# Reshaping a nanobody against YbaK/prolyl-tRNA synthetase

The starting design is a nanobody that sits against a largely helical patch of its target, a YbaK/prolyl-tRNA synthetase from Eubacteriales. All structures and binding effects described here are computed, and none has been measured.

Target sequence: MFFDGAGCKNLFLRNRKGDIHYLVVVEESKTVDLKKLSKDIGSTPLSFGSEERLYNNLGLMRGSVTPMGLINNTDKKVKLIIDSDLAKSQKIAVHPNVNTATIVLSLKDLEKFVHWCGNEFSYIKI

Starting nanobody: DVQLQASGGGSVQAGGSLRLSCVASQNFSADTPMGWYRQVPGSQRERVALIISNGTVPAGSVEGRFTISRDNAKNSIYLQMNNLKPEDSAVYYCRADQGGIYWGQGTQVTVSS

Residues are numbered sequentially along each chain, without an antibody scheme. The binder's Pro33, Tyr37, Leu50 and Arg95 gather around the target's Trp116. CDR2 lies against target Met68, Ile71, Asp109, Lys112 and Phe113, while the binder's Asp31 forms a salt bridge with Lys112. Each step modifies the best design so far, the incumbent. Substituted residues are always the binder's.

## Step 1: Leucine in place of Ile52, phenylalanine in place of Val57

In CDR2, Ile52 rests on target Asp109 and Lys112, and Val57 on Met68, Ile71 and Phe113. The pair is predicted to strengthen binding and is carried forward. Leu52 makes only light contact, while Phe57 keeps Met68 and Phe113. An aromatic ring plausibly covers this hydrophobic patch better, though neither substitution is tested alone.

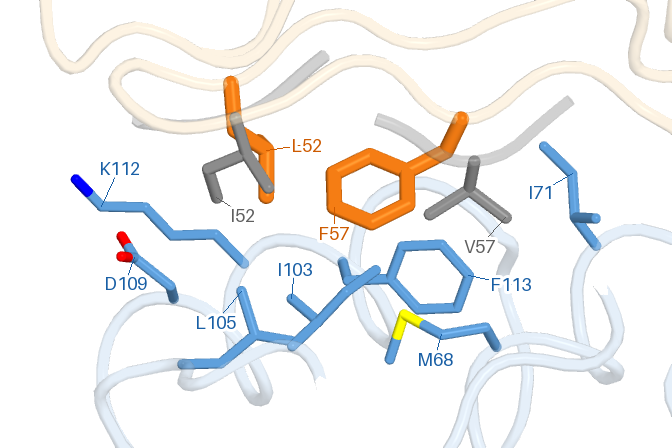
Phe57 and Leu52 near target Met68, Lys112 and Phe113, with old side chains gray, new ones orange and target residues blue. These views use one predicted model apiece and draw its polar contacts as dashes; the discussion ignores those that don't recur across predictions.

## Step 2: Lysine in place of Leu52, phenylalanine in place of Asp97

Leu52 grazes target Asp109, Lys112 and Phe113; Asp97, in CDR3, hydrogen-bonds to His115. Predicted affinity falls sharply, and no reliable pose emerges. Phenylalanine cannot make that hydrogen bond, and lysine may be repelled by Lys112.

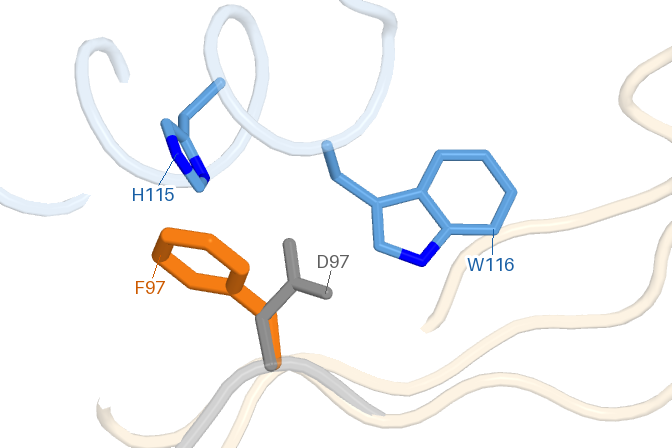
Phenylalanine in place of Asp97, overlaid on the incumbent's pose by target His115 and Trp116.

## Step 3: Leucine in place of Pro33, lysine in place of Asn54

Pro33, in CDR1, lies against target Lys112, and Asn54 hydrogen-bonds to Asp109. By the model, this variant is far less likely to bind, and its placement is uncertain. Proline's ring restricts the backbone, so removing it may loosen the loop.

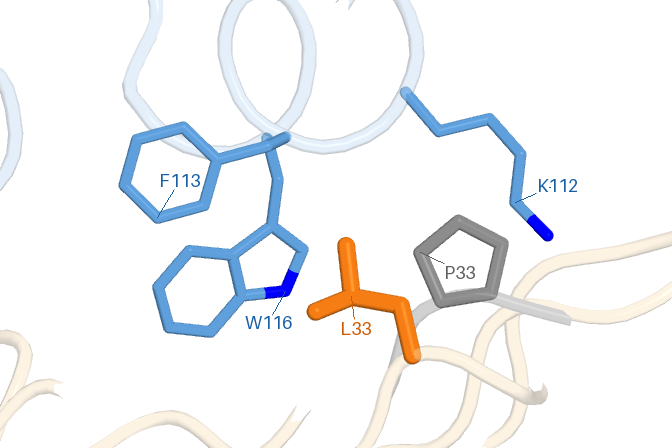
Leucine in place of Pro33, with target Lys112, Phe113 and Trp116.

## Step 4: Threonine in place of Pro33, proline in place of Ala59

Pro33 contacts target Lys112, while Ala59 brushes Ile71 and Asn72. The design ranks far worse, with no dependable pose. Removing one proline and adding another could disturb both loops.

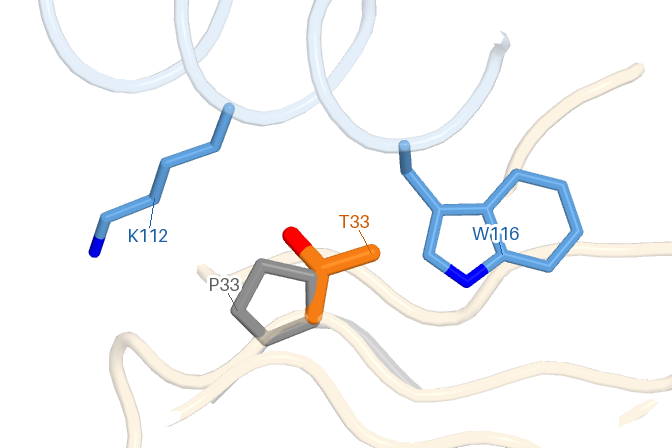
Threonine in place of Pro33, overlaid on the incumbent's pose by target Lys112 and Trp116.

## Step 5: Threonine in place of Ala30, aspartate in place of Asn54

Ala30 has no stable partner; Asn54 hydrogen-bonds to target Asp109. These substitutions are predicted to weaken binding. Thr30 remains unengaged. Asp54 gains contacts with target Leu105 and Ser106, but its negative charge sits near Asp109, and repulsion may outweigh the gains.

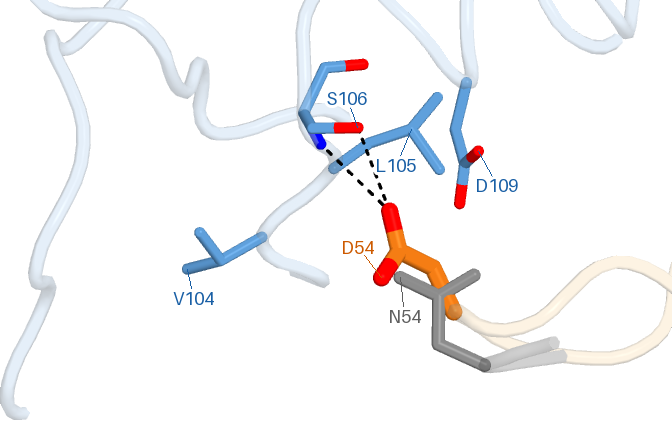
Aspartate in place of Asn54, with target Leu105, Ser106 and Asp109.

## Step 6: Asparagine in place of Gly55, tyrosine in place of Pro58

Within CDR2, Gly55 makes no lasting contact and Pro58 just reaches target Ile71. Predicted affinity rises, making this the incumbent. Asn55 skims target Ile103 and Leu105, and Tyr58 skims Ile71 and Asn97. The benefit may be indirect: the binder's Leu52 settles onto Lys112 and Phe113, and its Ser53 regains a hydrogen bond to Asp109 lost in step 1.

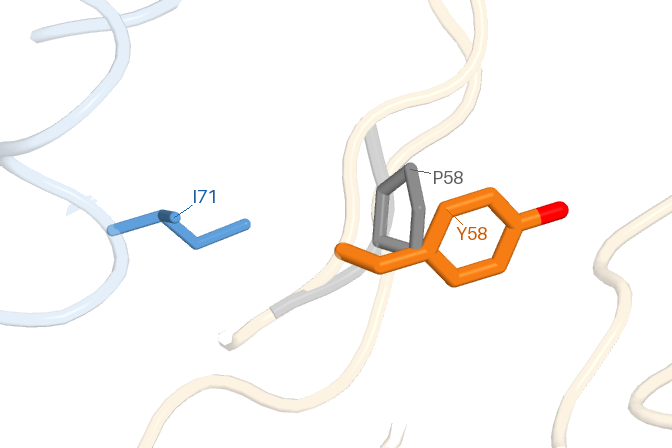
Tyrosine in place of Pro58, with target Ile71.

## Step 7: Methionine in place of Pro33, tyrosine in place of Phe57

Pro33 sits on target Lys112 and Trp116, and Phe57 on Met68, Ile103 and Phe113. The model predicts greatly impaired binding. Met33 adds contact with Phe113, but Tyr57 loses Ile103 and the binder's Leu52 slips off Phe113. A looser CDR1 or a hydroxyl in a hydrophobic patch could be responsible.

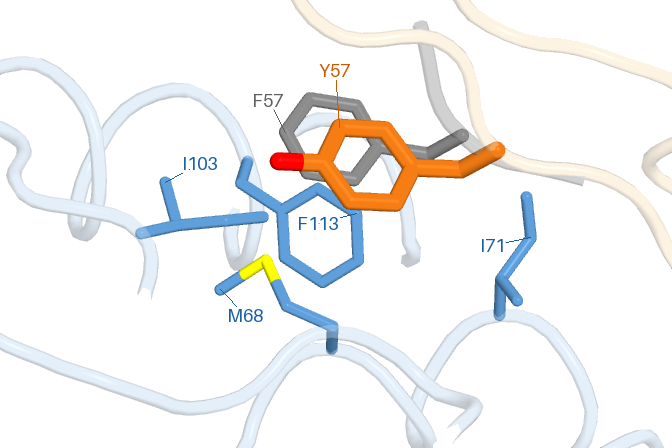
Tyrosine in place of Phe57, with target Met68, Ile103 and Phe113.

## Step 8: Phenylalanine in place of Gly35, methionine in place of Ala59

Gly35 lies at the edge of target Trp116, and Ala59 lightly meets Ile71 and Asn72. The variant ranks far worse and cannot be placed with confidence. Both positions gain bulk, and a ring at 35 may take the space Trp116 needs.

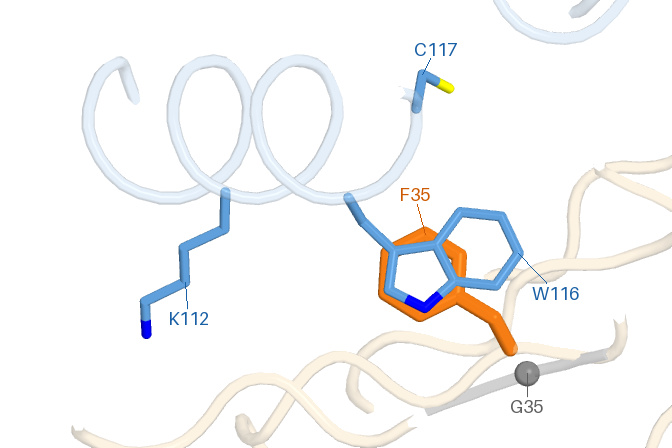
Phenylalanine in place of Gly35, overlaid on the incumbent's pose by target Trp116 and Cys117.

## Step 9: Threonine in place of Leu50, arginine in place of Phe57

Leu50 presses against target Phe113 and Trp116, while Phe57 covers Met68, Ile103 and Phe113. Binding is far less likely, by the model, which finds no convincing pose. A shorter polar side chain and a charged one probably suit this nonpolar surface poorly.

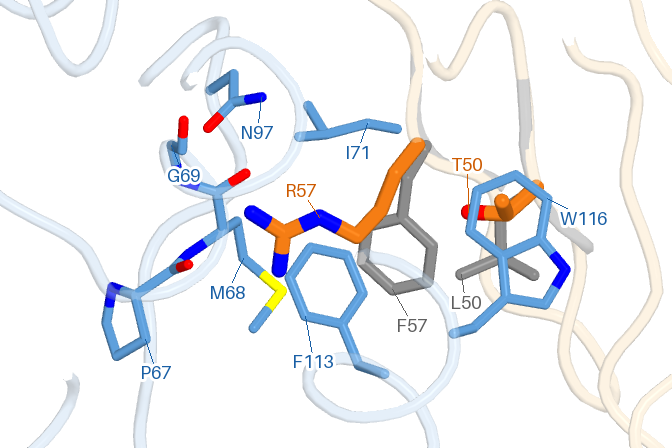
Arg57 and Thr50, overlaid on the incumbent's pose by target Met68, Phe113 and Trp116.

## Step 10: Isoleucine in place of Phe57, glutamine in place of Asp97

Phe57 occupies the patch formed by target Met68, Ile103 and Phe113; Asp97 hydrogen-bonds to His115. Predicted affinity falls steeply. Ile57 trades Ile103 for Ile71, and Gln97 touches His115 without the hydrogen bond. The binder's Arg95 and Ile101 also let go of His115, suggesting a weakened CDR3 grip.

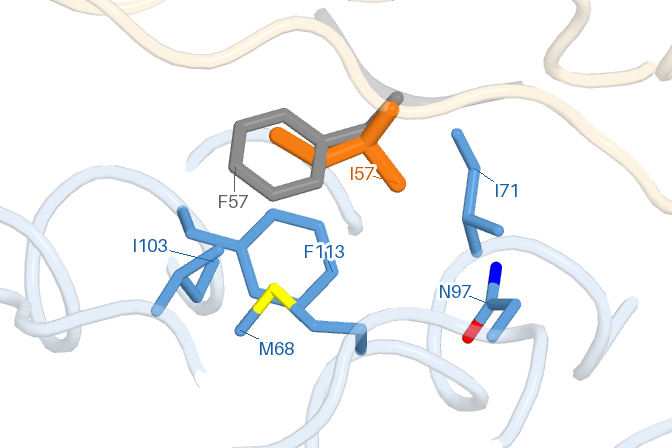
Isoleucine in place of Phe57, with target Met68, Ile71, Ile103 and Phe113.

## Step 11: Serine in place of Asp31, isoleucine in place of Pro33

Asp31 holds target Lys112 through a salt bridge and a backbone hydrogen bond, and Pro33 touches Lys112 and Trp116. The pair is predicted to weaken binding greatly. Ser31 retains just the backbone bond and Ile33 just Trp116, so the likely cost is a poorer hold on Lys112.

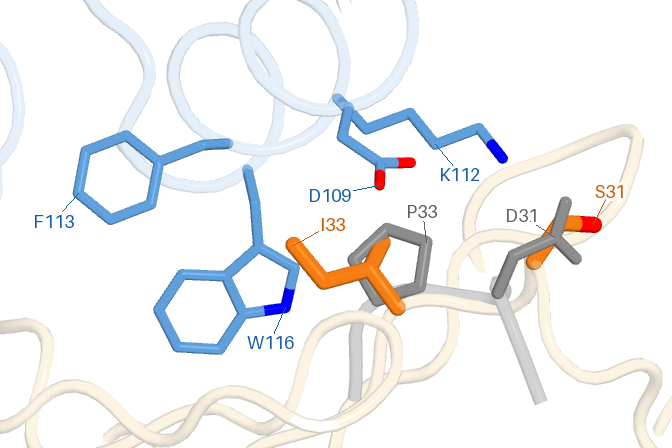
Ile33 and Ser31, with target Lys112 and Trp116.

## Step 12: Serine in place of Gly35, alanine in place of Leu52

Gly35 grazes target Trp116; Leu52 spans Asp109, Lys112 and Phe113. This combination ranks far worse and yields no trustworthy pose. Alanine probably leaves a gap against the target helix, and serine may crowd Trp116.

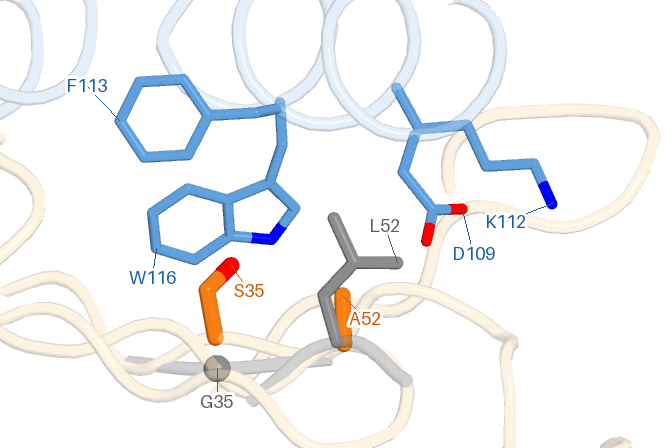
Ala52 and Ser35, overlaid on the incumbent's pose by target Lys112, Phe113 and Trp116.

## Step 13: Tryptophan in place of Asp31, leucine in place of Tyr58

Asp31 pairs with target Lys112, while Tyr58 brushes target Ile71 and Asn97. Predicted affinity falls. Trp31 scarcely reaches Lys112, Leu58 keeps only a light touch on Ile71, and the binder's Phe57 loses Ile103. Added bulk seems a poor exchange for a complementary charge.

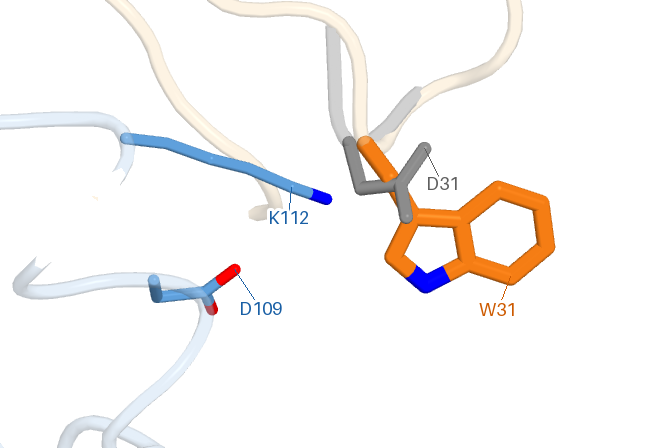
Tryptophan in place of Asp31, with target Asp109 and Lys112.

## Step 14: Serine in place of Gly35, asparagine in place of Ser53

Gly35 borders target Trp116, and Ser53 hydrogen-bonds to Asp109. The model rates this variant less likely to bind. Asn53 preserves the bond. Ser35 gains its own hydrogen bond to Trp116, but the binder's Pro33 loses contact with that residue and Tyr37 loses a bond to its backbone. Even a small side chain may disturb this pocket. Since Ser35 allows a pose here, the larger drop in step 12 probably involves Ala52.

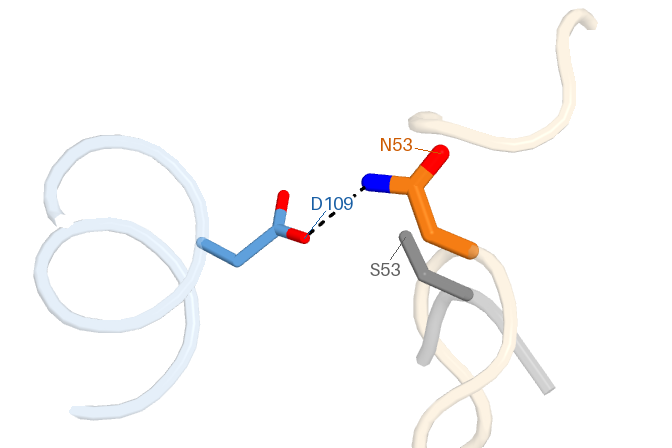
Asparagine in place of Ser53, with target Asp109.

## Step 15: Asparagine in place of Arg95, asparagine in place of Gly100

In CDR3, Arg95 lies on target Trp116 and hydrogen-bonds to the backbone of His115 and Trp116; Gly100 has no regular partner. The substitutions are predicted to improve binding, and the variant becomes the incumbent. Asn95 rests on Trp116 and hydrogen-bonds to it, while Asn100 stays unengaged. The binder's Ile101 leaves His115, but its Asp97 now contacts Trp116 and bonds to that residue's backbone. The shorter side chain at 95 may let the loop close in, though Asn100 could also influence its shape.

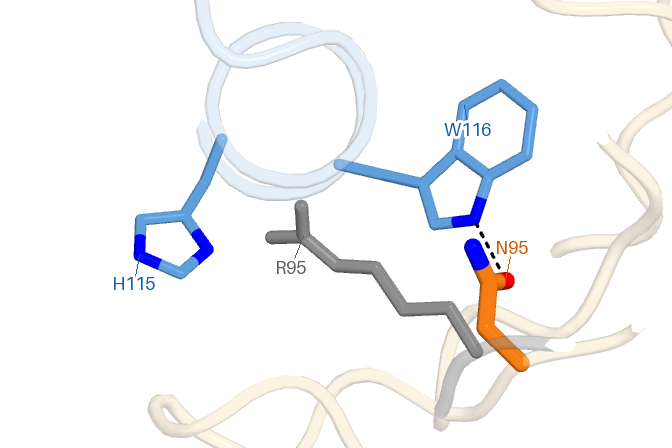
Asparagine in place of Arg95, with target His115 and Trp116.

## Step 16: Aspartate in place of Pro33, tyrosine in place of Met34

Pro33 nestles against target Lys112 and Trp116, and Met34 just meets Trp116. The design ranks far worse. Its pose shifts, and both positions lose Trp116. Asp33 forms a salt bridge with Lys112 while the binder's Asp31 loses its own, and the new charge lies near target Asp109. The exchange apparently costs packing and adds repulsion.

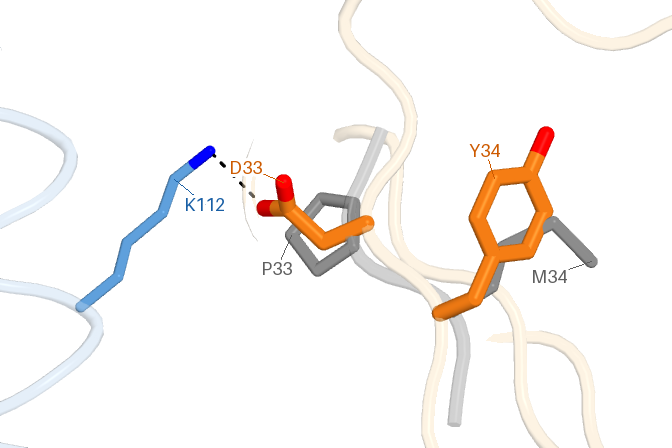
Asp33 and Tyr34 by target Lys112, with the old binder overlaid on the new pose.

## Step 17: Serine in place of Asp31, isoleucine in place of Ser53

Asp31 forms its salt bridge with target Lys112, and Ser53 its hydrogen bond with Asp109. By the model, binding becomes less likely. Ser31 keeps only the backbone bond, Ile53 merely skims Asp109, and the binder's Leu52 loses Phe113. Both charged target residues give up a polar partner, which probably explains the decline.

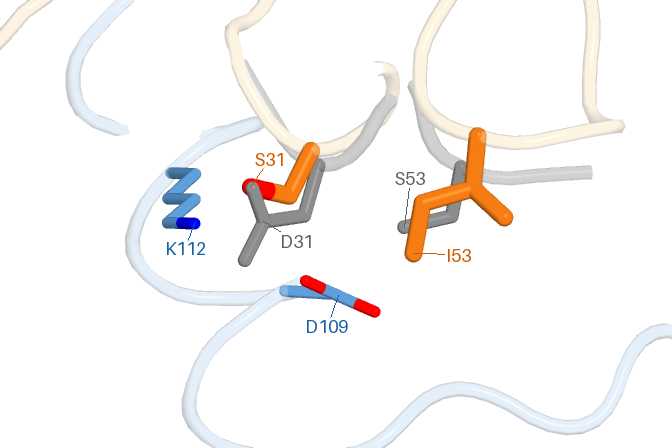
Ser31 and Ile53, with target Asp109 and Lys112.

## What this target wants from a binder

The best design is the one from step 15, carrying Leu52, Asn55, Phe57, Tyr58, Asn95 and Asn100. It ranks far better than the start and has a confidently predicted interface.

Final nanobody: DVQLQASGGGSVQAGGSLRLSCVASQNFSADTPMGWYRQVPGSQRERVALILSNNTFYAGSVEGRFTISRDNAKNSIYLQMNNLKPEDSAVYYCNADQGNIYWGQGTQVTVSS

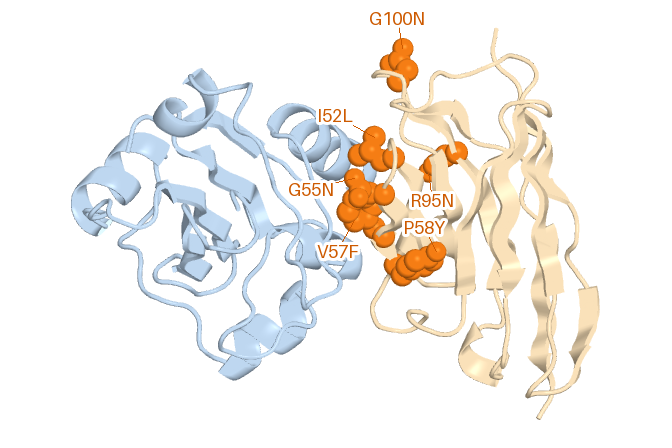
The final complex, target pale blue and binder pale orange, with side chains that differ from the start as orange spheres.

Because the substitutions come in pairs, preferences at single positions are inferences. The predictions favor a snug pocket for target Trp116, built from the binder's Pro33, Tyr37, Leu50 and a compact, polar Asn95, with Gly35 leaving room. They favor hydrophobic Leu52 and Phe57 over target Phe113, with Phe57 also covering Met68.

Around this core, the model prefers matched polar partners: an acidic residue at binder position 31 for target Lys112, a small hydrogen-bond donor at 53 for Asp109, and aspartate at 97 for His115. The binder's Arg47 and Gly60, never varied, add hydrogen bonds along the target's Asn72 and Asn73.

The predictions argue against replacing Pro33 or Phe57, adding a side chain at 35, shrinking or charging the hydrophobic contacts, and placing an acidic residue beside target Asp109.